Nanobody design against a bacterial DUF4180 domain-containing protein

Target, a DUF4180 domain-containing protein: MPDHPAPATPMPGVLLCEADGPPVRTERDALDLIGDAWYHRAHFVAIPAGRLHEDFWRLSTRVAGEIIQKFANYRIKVAVIGDISEYVASSGALRDWVREANRGDELWFLPDLEALRARLTDEPAATNL

Starting nanobody (numbered sequentially, not by an antibody scheme): EVQVVESGGGLVQPGGSLRLSCAASGFSTSFSSVDIGWYRQAPGNQHERVAIIYSSGSTYYPDSVKGRFTISRDNAKNTGYLQMNSLKSEDTAVYYCATGEFRSRNDPKVYWGQGTQVTVSS

The two are predicted to dock like this:
């Protein structure tokens, strides 16, 4: 019987990626995290912004699009967690993309895990718990 | 009730090959929508993912087995396979098949077999 940790997490069904992991840049990096989500029975992956390779934030590299499309293909939703203000300040295209993504339900850019918890509980006017 | 049964383990010499099978049944949806993974555990170690084949056909292997192990599936037989070549003593472990319908659901489920022993003995 495999013993996989199902630690008490603040958000059931969400894989909280370690800040201290390899940079996420390629399809293989995405597939690794998708495999982790699969193992932990998660349909949502929270990725610290610092785990994403610098090329993710430069839209012309297509890294962001390819990574996000891979998660979407496996029906895993993504939340990027952390302060991205420097990136969005330097690129209007990135700022617009982040805004549009946050209007949907597949990819969110959120400042912290409390914001993610609030968004997942679907509280109408309340802040997170 | 979903059931998963591994077979094909055994004793081999270093450099040898084995083919593991993973027979699954009882899924409420088509087996073609199911993902199949192989994990292993040696005594005193945590589980290690050694291969996944996703319902899309995409595959993943960690560096420790890449180029030596090949995962495949036969959806008509509800069966996954792991071809293990160039086996090394460090591949000695109990190998587990895991299957699941990994969809956007509240509670995606993964079903595990009982495991099959692979021993690579020099």

All structures and binding outcomes here are computed predictions, and none comes from an assay.

The first mutant makes two changes in the binder's CDR3, G100A and N106R. The starting nanobody, which is the initial reference, cannot be placed reliably on the target, so Gly100 and Asn106 have no known partners. Computed binding goes down. The mutant cannot be placed either, leaving no contacts to explain the drop.

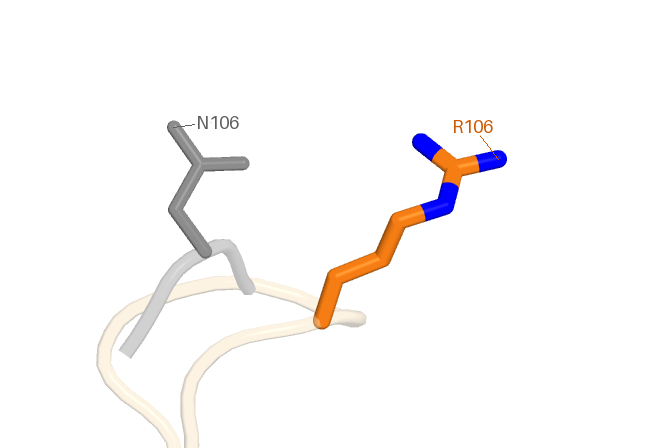
N106R, with the old binder laid onto the new pose and no target residue near enough to draw; close-ups show old side chains in gray, new ones in orange and target residues in blue. Throughout, dashed lines are the polar contacts of just the one model drawn; the text counts only contacts that most of the models share.

The next mutant pairs I52Y in CDR2 with P108E in CDR3, again with no contacts to assign to the old residues. It comes out behind in the prediction. Its position on the target remains uncertain, and the starting sequence stays the reference.

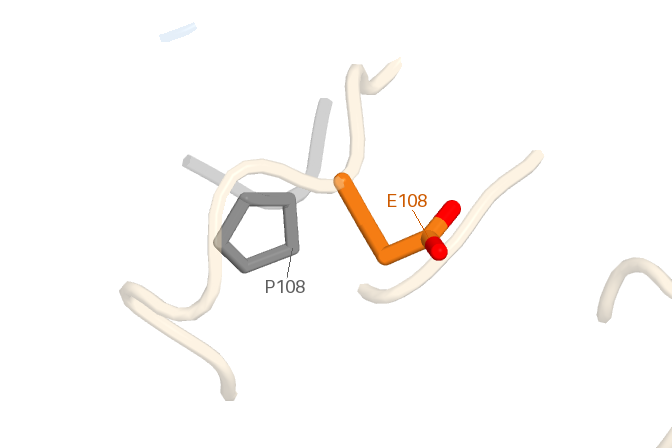
P108E, with the old binder laid onto the new pose and no target residue in drawing range.

Y54F and S58D in CDR2 come together with F102R in CDR3, replacing residues that also have no defined partners. This mutant is far more likely to bind, by the model, and becomes the reference. It now sits in a definite place. Binder Phe54 rests against target Leu31, Ile34 and Tyr74, a hydrophobic patch on helices. Binder Asp58 touches Leu31, forms a salt bridge with target Lys70 and hydrogen-bonds to Tyr74, while binder Arg102 lies against target Trp38 and Ile76. A nonpolar ring beside a charge pair plausibly anchors CDR2, though this mutant cannot apportion the credit.

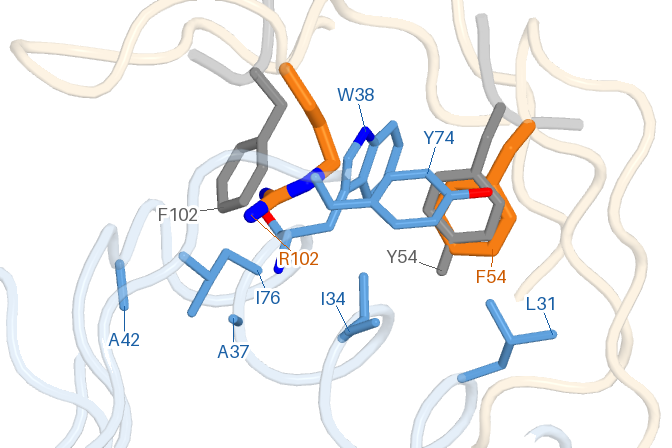
F102R and Y54F among target Leu31, Ile34, Trp38, Tyr74 and Ile76.

R105W replaces a CDR3 arginine that makes hydrogen bonds with target His43 and Arg75, forms a salt bridge with target Glu106, and lies against target Arg75 and Lys77. The change is predicted to be helpful and is kept. Trp105 retains only the packing against Arg75, and binder Arg102 loses its contact with target Trp38. Removing a positive charge from beside Lys77 may outweigh the lost polar bonds.

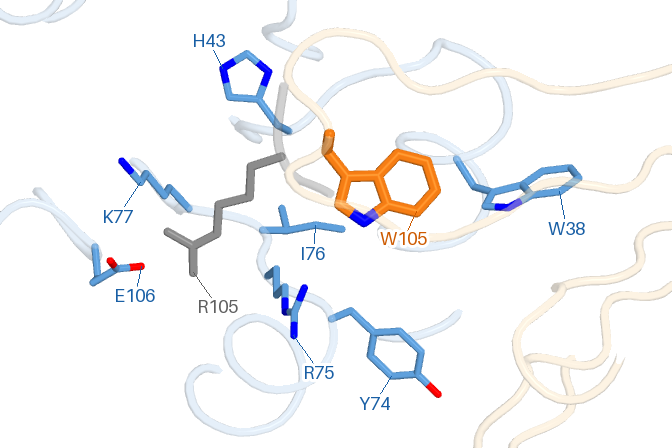
R105W near target His43, Arg75, Lys77 and Glu106.

F54Y and G100D alter the ring on the target's Leu31, Ile34 and Tyr74 patch and a CDR3 glycine that grazes target Trp38. Computed binding falls sharply, and both changes are dropped. The model no longer settles on a placement. Each change brings a polar group toward nonpolar surface, where shedding water would be costly, and either could be responsible.

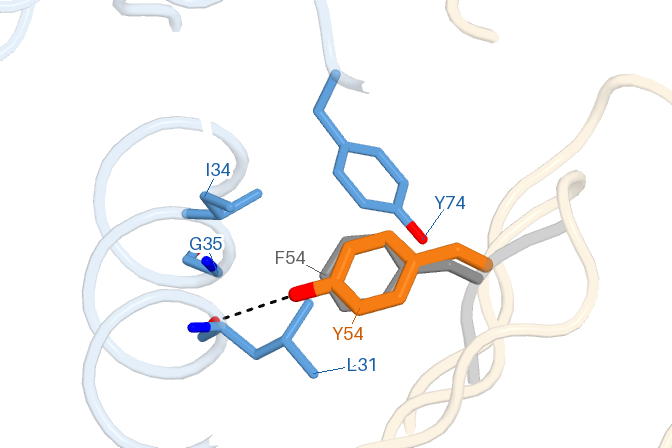
F54Y beside target Leu31, Ile34, Gly35 and Tyr74.

F54Y is next combined with D58W and Y61D, all in CDR2. In the reference, Phe54 covers the hydrophobic patch, Asp58 bonds to target Lys70 and Tyr74, and Tyr61 makes a backbone hydrogen bond with target Arg28. The mutant comes out far behind in the prediction and is discarded. It has no dependable placement. Losing the aspartate's salt bridge is one plausible cause, but the other changes confound it.

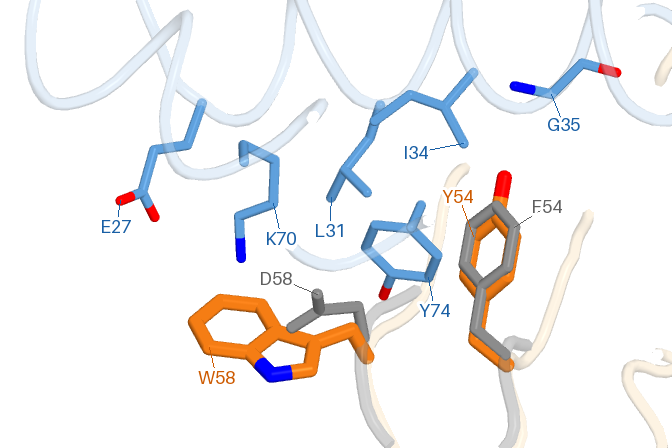
F54Y and D58W, with the mutant laid onto the earlier design's pose, near target Leu31, Ile34, Lys70 and Tyr74.

F54W enlarges the ring on the same patch, while T99D replaces a CDR3 threonine that only brushes target Trp38. The pair is predicted to be very harmful, so the reference stands. Trp54 keeps the phenylalanine's partners and adds target Gly35, and Asp99 still hardly reaches Trp38. These contacts do not explain the loss; the larger ring may fit poorly, or the new charge may disturb CDR3.

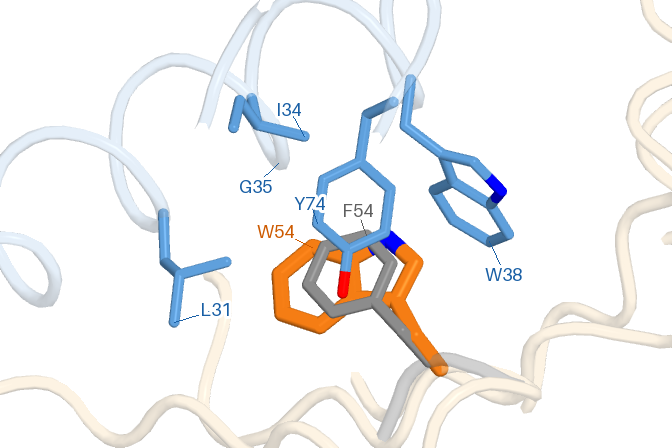
F54W with target Leu31, Ile34, Gly35, Trp38 and Tyr74.

W105V and P108E change CDR3 residues that lean on target Arg75 and Arg41, respectively. By the model, this mutant is much less likely to bind, and it is set aside. Val105 scarcely meets Arg75, and Glu108 holds no lasting contact despite a charge that could complement Arg41. Lost packing at one or both positions is the likely cost.

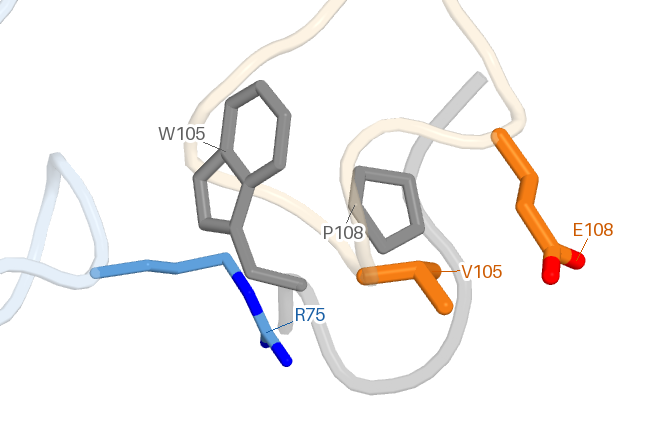
W105V and P108E with target Arg75, the old binder laid onto the new pose.

D35L in CDR1 is joined by P108I in CDR3. Asp35 touches and hydrogen-bonds to target Trp38, and Pro108 rests on target Arg41. Computed binding goes up, and both changes enter the reference. Leu35 packs against Trp38, and Ile108 spans target Trp38, Arg41 and His43. Elsewhere, binder Arg102 gains hydrogen bonds to the backbone of target Tyr74 and Arg75, and binder Ser56 settles against Tyr74. Binder Tyr39 and Ile52 leave Trp38, and binder Arg49 loses a hydrogen bond to target Gly35. The target's tryptophan seems to suit aliphatic neighbors, although neither change is tested alone.

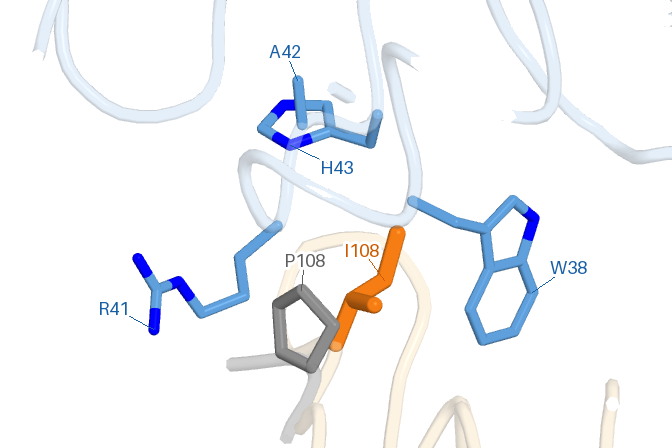
P108I against target Trp38, Arg41, Ala42 and His43.

D107E lengthens a CDR3 side chain that has no persistent target partner. The change is predicted to be harmless but brings no gain, and is not kept. Glu107 finds no partner either, which probably explains the indifference.

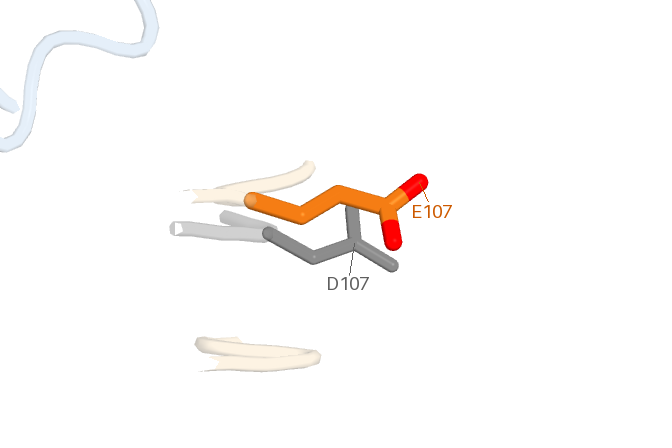
D107E, with no target residue close enough to show.

D58G removes the CDR2 side chain that pairs with target Lys70, hydrogen-bonds to target Tyr74 and packs against both Tyr74 and Leu31. Computed binding drops steeply, so Asp58 stays. Gly58 keeps none of these contacts, and a new one between binder Trp105 and target Lys77 does not compensate. This single change shows that the prediction depends on Asp58, probably through its polar bonds, though glycine may also loosen the loop.

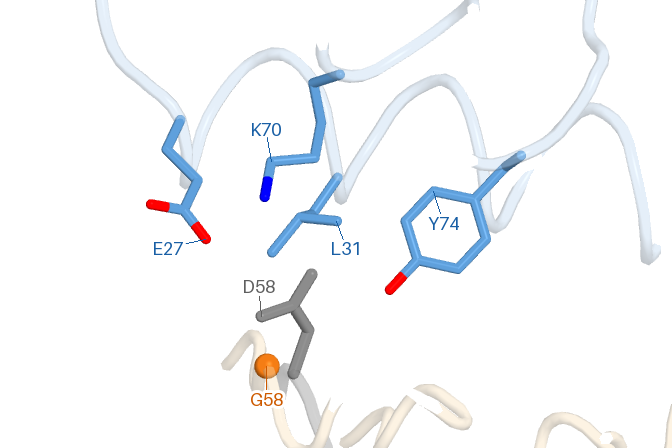
D58G near target Glu27, Leu31, Lys70 and Tyr74.

T59F puts a ring at the neighboring CDR2 position, where threonine only skims target Leu31. The mutant comes out about level in the prediction, and Thr59 remains. Phe59 makes the same glancing contact, suggesting that extra bulk here is not directed at the target.

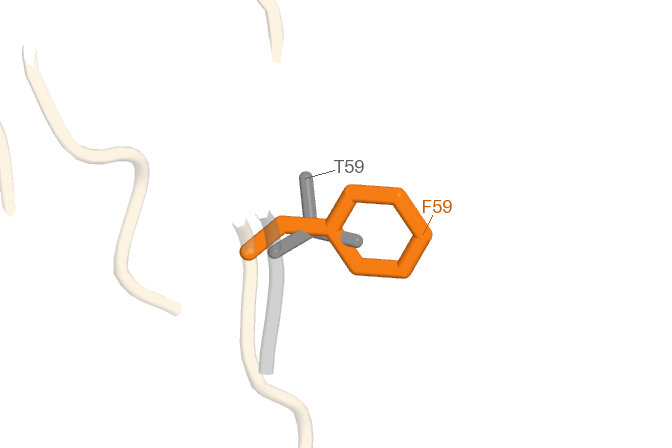
T59F, with no target residue within drawing distance.

The next mutant carries F54Y, Y61F and I108T. Phe54 sits on the hydrophobic patch, Tyr61 has its backbone bond with target Arg28, and Ile108 touches target Trp38, Arg41 and His43. Together the changes are predicted to be strongly harmful, and none is kept. Tyr54 stays on the patch and adds hydrogen bonds to the backbone of target Leu31 and Gly35. Phe61 preserves the Arg28 bond, Thr108 loses His43, and binder Arg49 gains contact with target Asp32. Every mutant that restores Tyr54 has fallen far behind, which suggests that the hydroxyl is unwelcome even when it finds partners. It never comes alone, however, and the smaller, more polar Thr108 may contribute here.

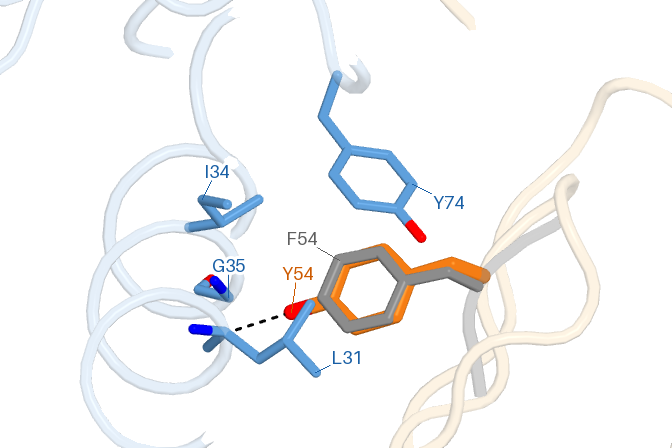
F54Y facing target Leu31, Ile34, Gly35 and Tyr74.

S56D and Y60W in CDR2 are combined with G100A in CDR3. Ser56 touches and hydrogen-bonds to target Tyr74, Tyr60 lies on target Arg28 and Asp32, and Gly100 just reaches target Trp38. The mutant comes out ahead in the prediction and becomes the reference. Asp56 stays against Tyr74 and hydrogen-bonds to target Asn73, Trp60 extends onto target Leu31, and Ala100 packs against target Trp38 and Tyr39. Binder Leu35 and Gly37 gain backbone hydrogen bonds with that tyrosine, and binder Ile52 replaces Arg49 against target Gly35. Binder Ile108 and Trp112 lose touch with target His43 and Tyr39, respectively. Fuller coverage of nonpolar surface may explain the gain, but no single change can claim it. G100A also appeared in the first mutant, so its accompanying changes or the surrounding sequence evidently matter.

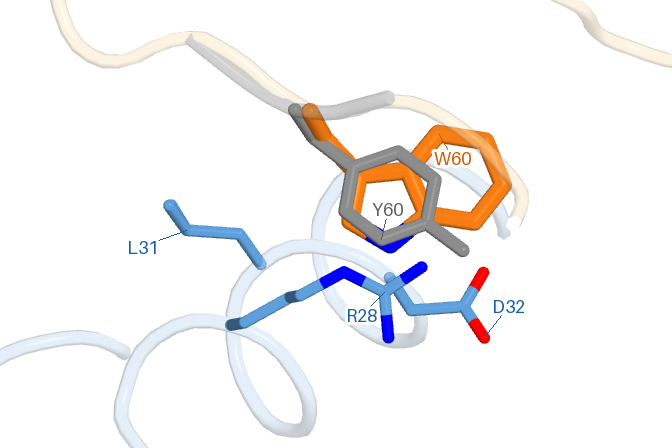
Y60W over target Arg28, Leu31 and Asp32.

D56G and A100L remove the side chain bonded to target Asn73 and enlarge the one on target Trp38 and Tyr39. Computed binding is essentially unchanged, and the reference holds. Gly56 makes a backbone hydrogen bond with target Tyr74, and Leu100 touches the same rings as alanine. The backbone bonds from binder Leu35 and Gly37 disappear, as does the contact of Ile52 with target Gly35, while binder Arg49 and Trp112 regain their earlier packing. Both positions may be tolerant, or the two effects may cancel.

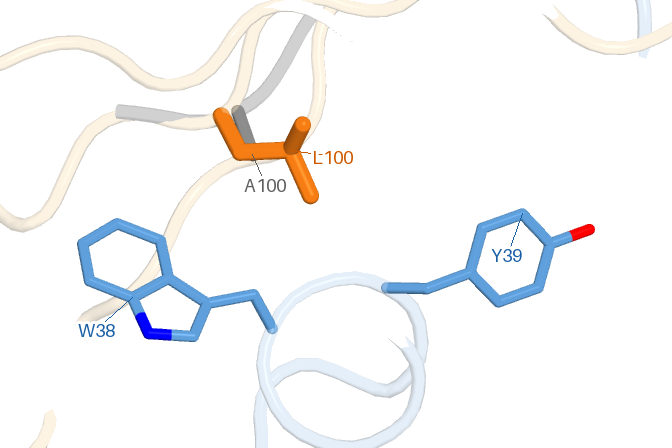
A100L beside target Trp38 and Tyr39.

The best design overall carries D35L, Y54F, S56D, S58D, Y60W, G100A, F102R, R105W and P108I. By the model, it is far more likely to bind than the starting nanobody, and its interface is predicted with confidence.

Final sequence: EVQVVESGGGLVQPGGSLRLSCAASGFSTSFSSVLIGWYRQAPGNQHERVAIIFSDGDTWYPDSVKGRFTISRDNAKNTGYLQMNSLKSEDTAVYYCATAERRSWNDIKVYWGQGTQVTVSS

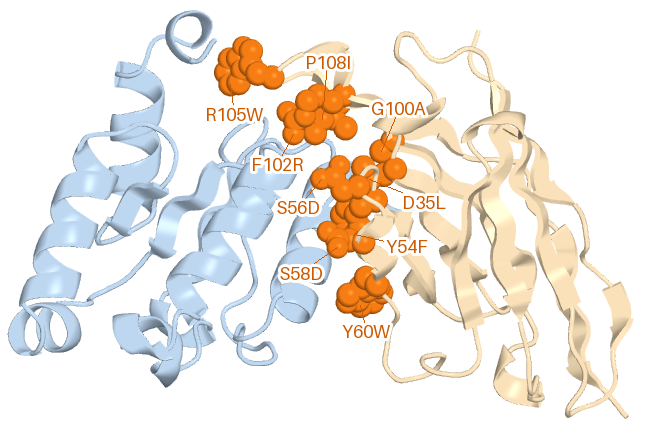
The final complex, with the target in pale blue, the binder in pale orange and side chains that differ from the start as orange spheres.

Against this target, the predictions favor a CDR2 with phenylalanine at 54 on the target's Leu31, Ile34 and Tyr74 patch, and aspartate at 58 to meet target Lys70 and Tyr74. Asp58 has the most direct support, since removing it alone is very costly. Binder Trp60 extends the packing, and framework Arg49 and Asp63 add salt bridges, the former with target Asp32 and Asp36 and the latter with target Arg28, though neither is varied.

Around target Trp38 and Tyr39, the predictions favor nonpolar binder side chains: leucine at 35, alanine or perhaps leucine at 100, and isoleucine at 108. Binder Arg102 links Trp38 to the target backbone at Tyr74 and Arg75. At 105, tryptophan is preferred to arginine, and it ends up against target His43 and Leu129. The changes tried at binder positions 59 and 107 offer nothing. The predictions disfavor losing Asp58 and, on evidence from combined changes only, tyrosine or tryptophan at 54, aspartate at 99 or 100, valine at 105, and glutamate or threonine at 108.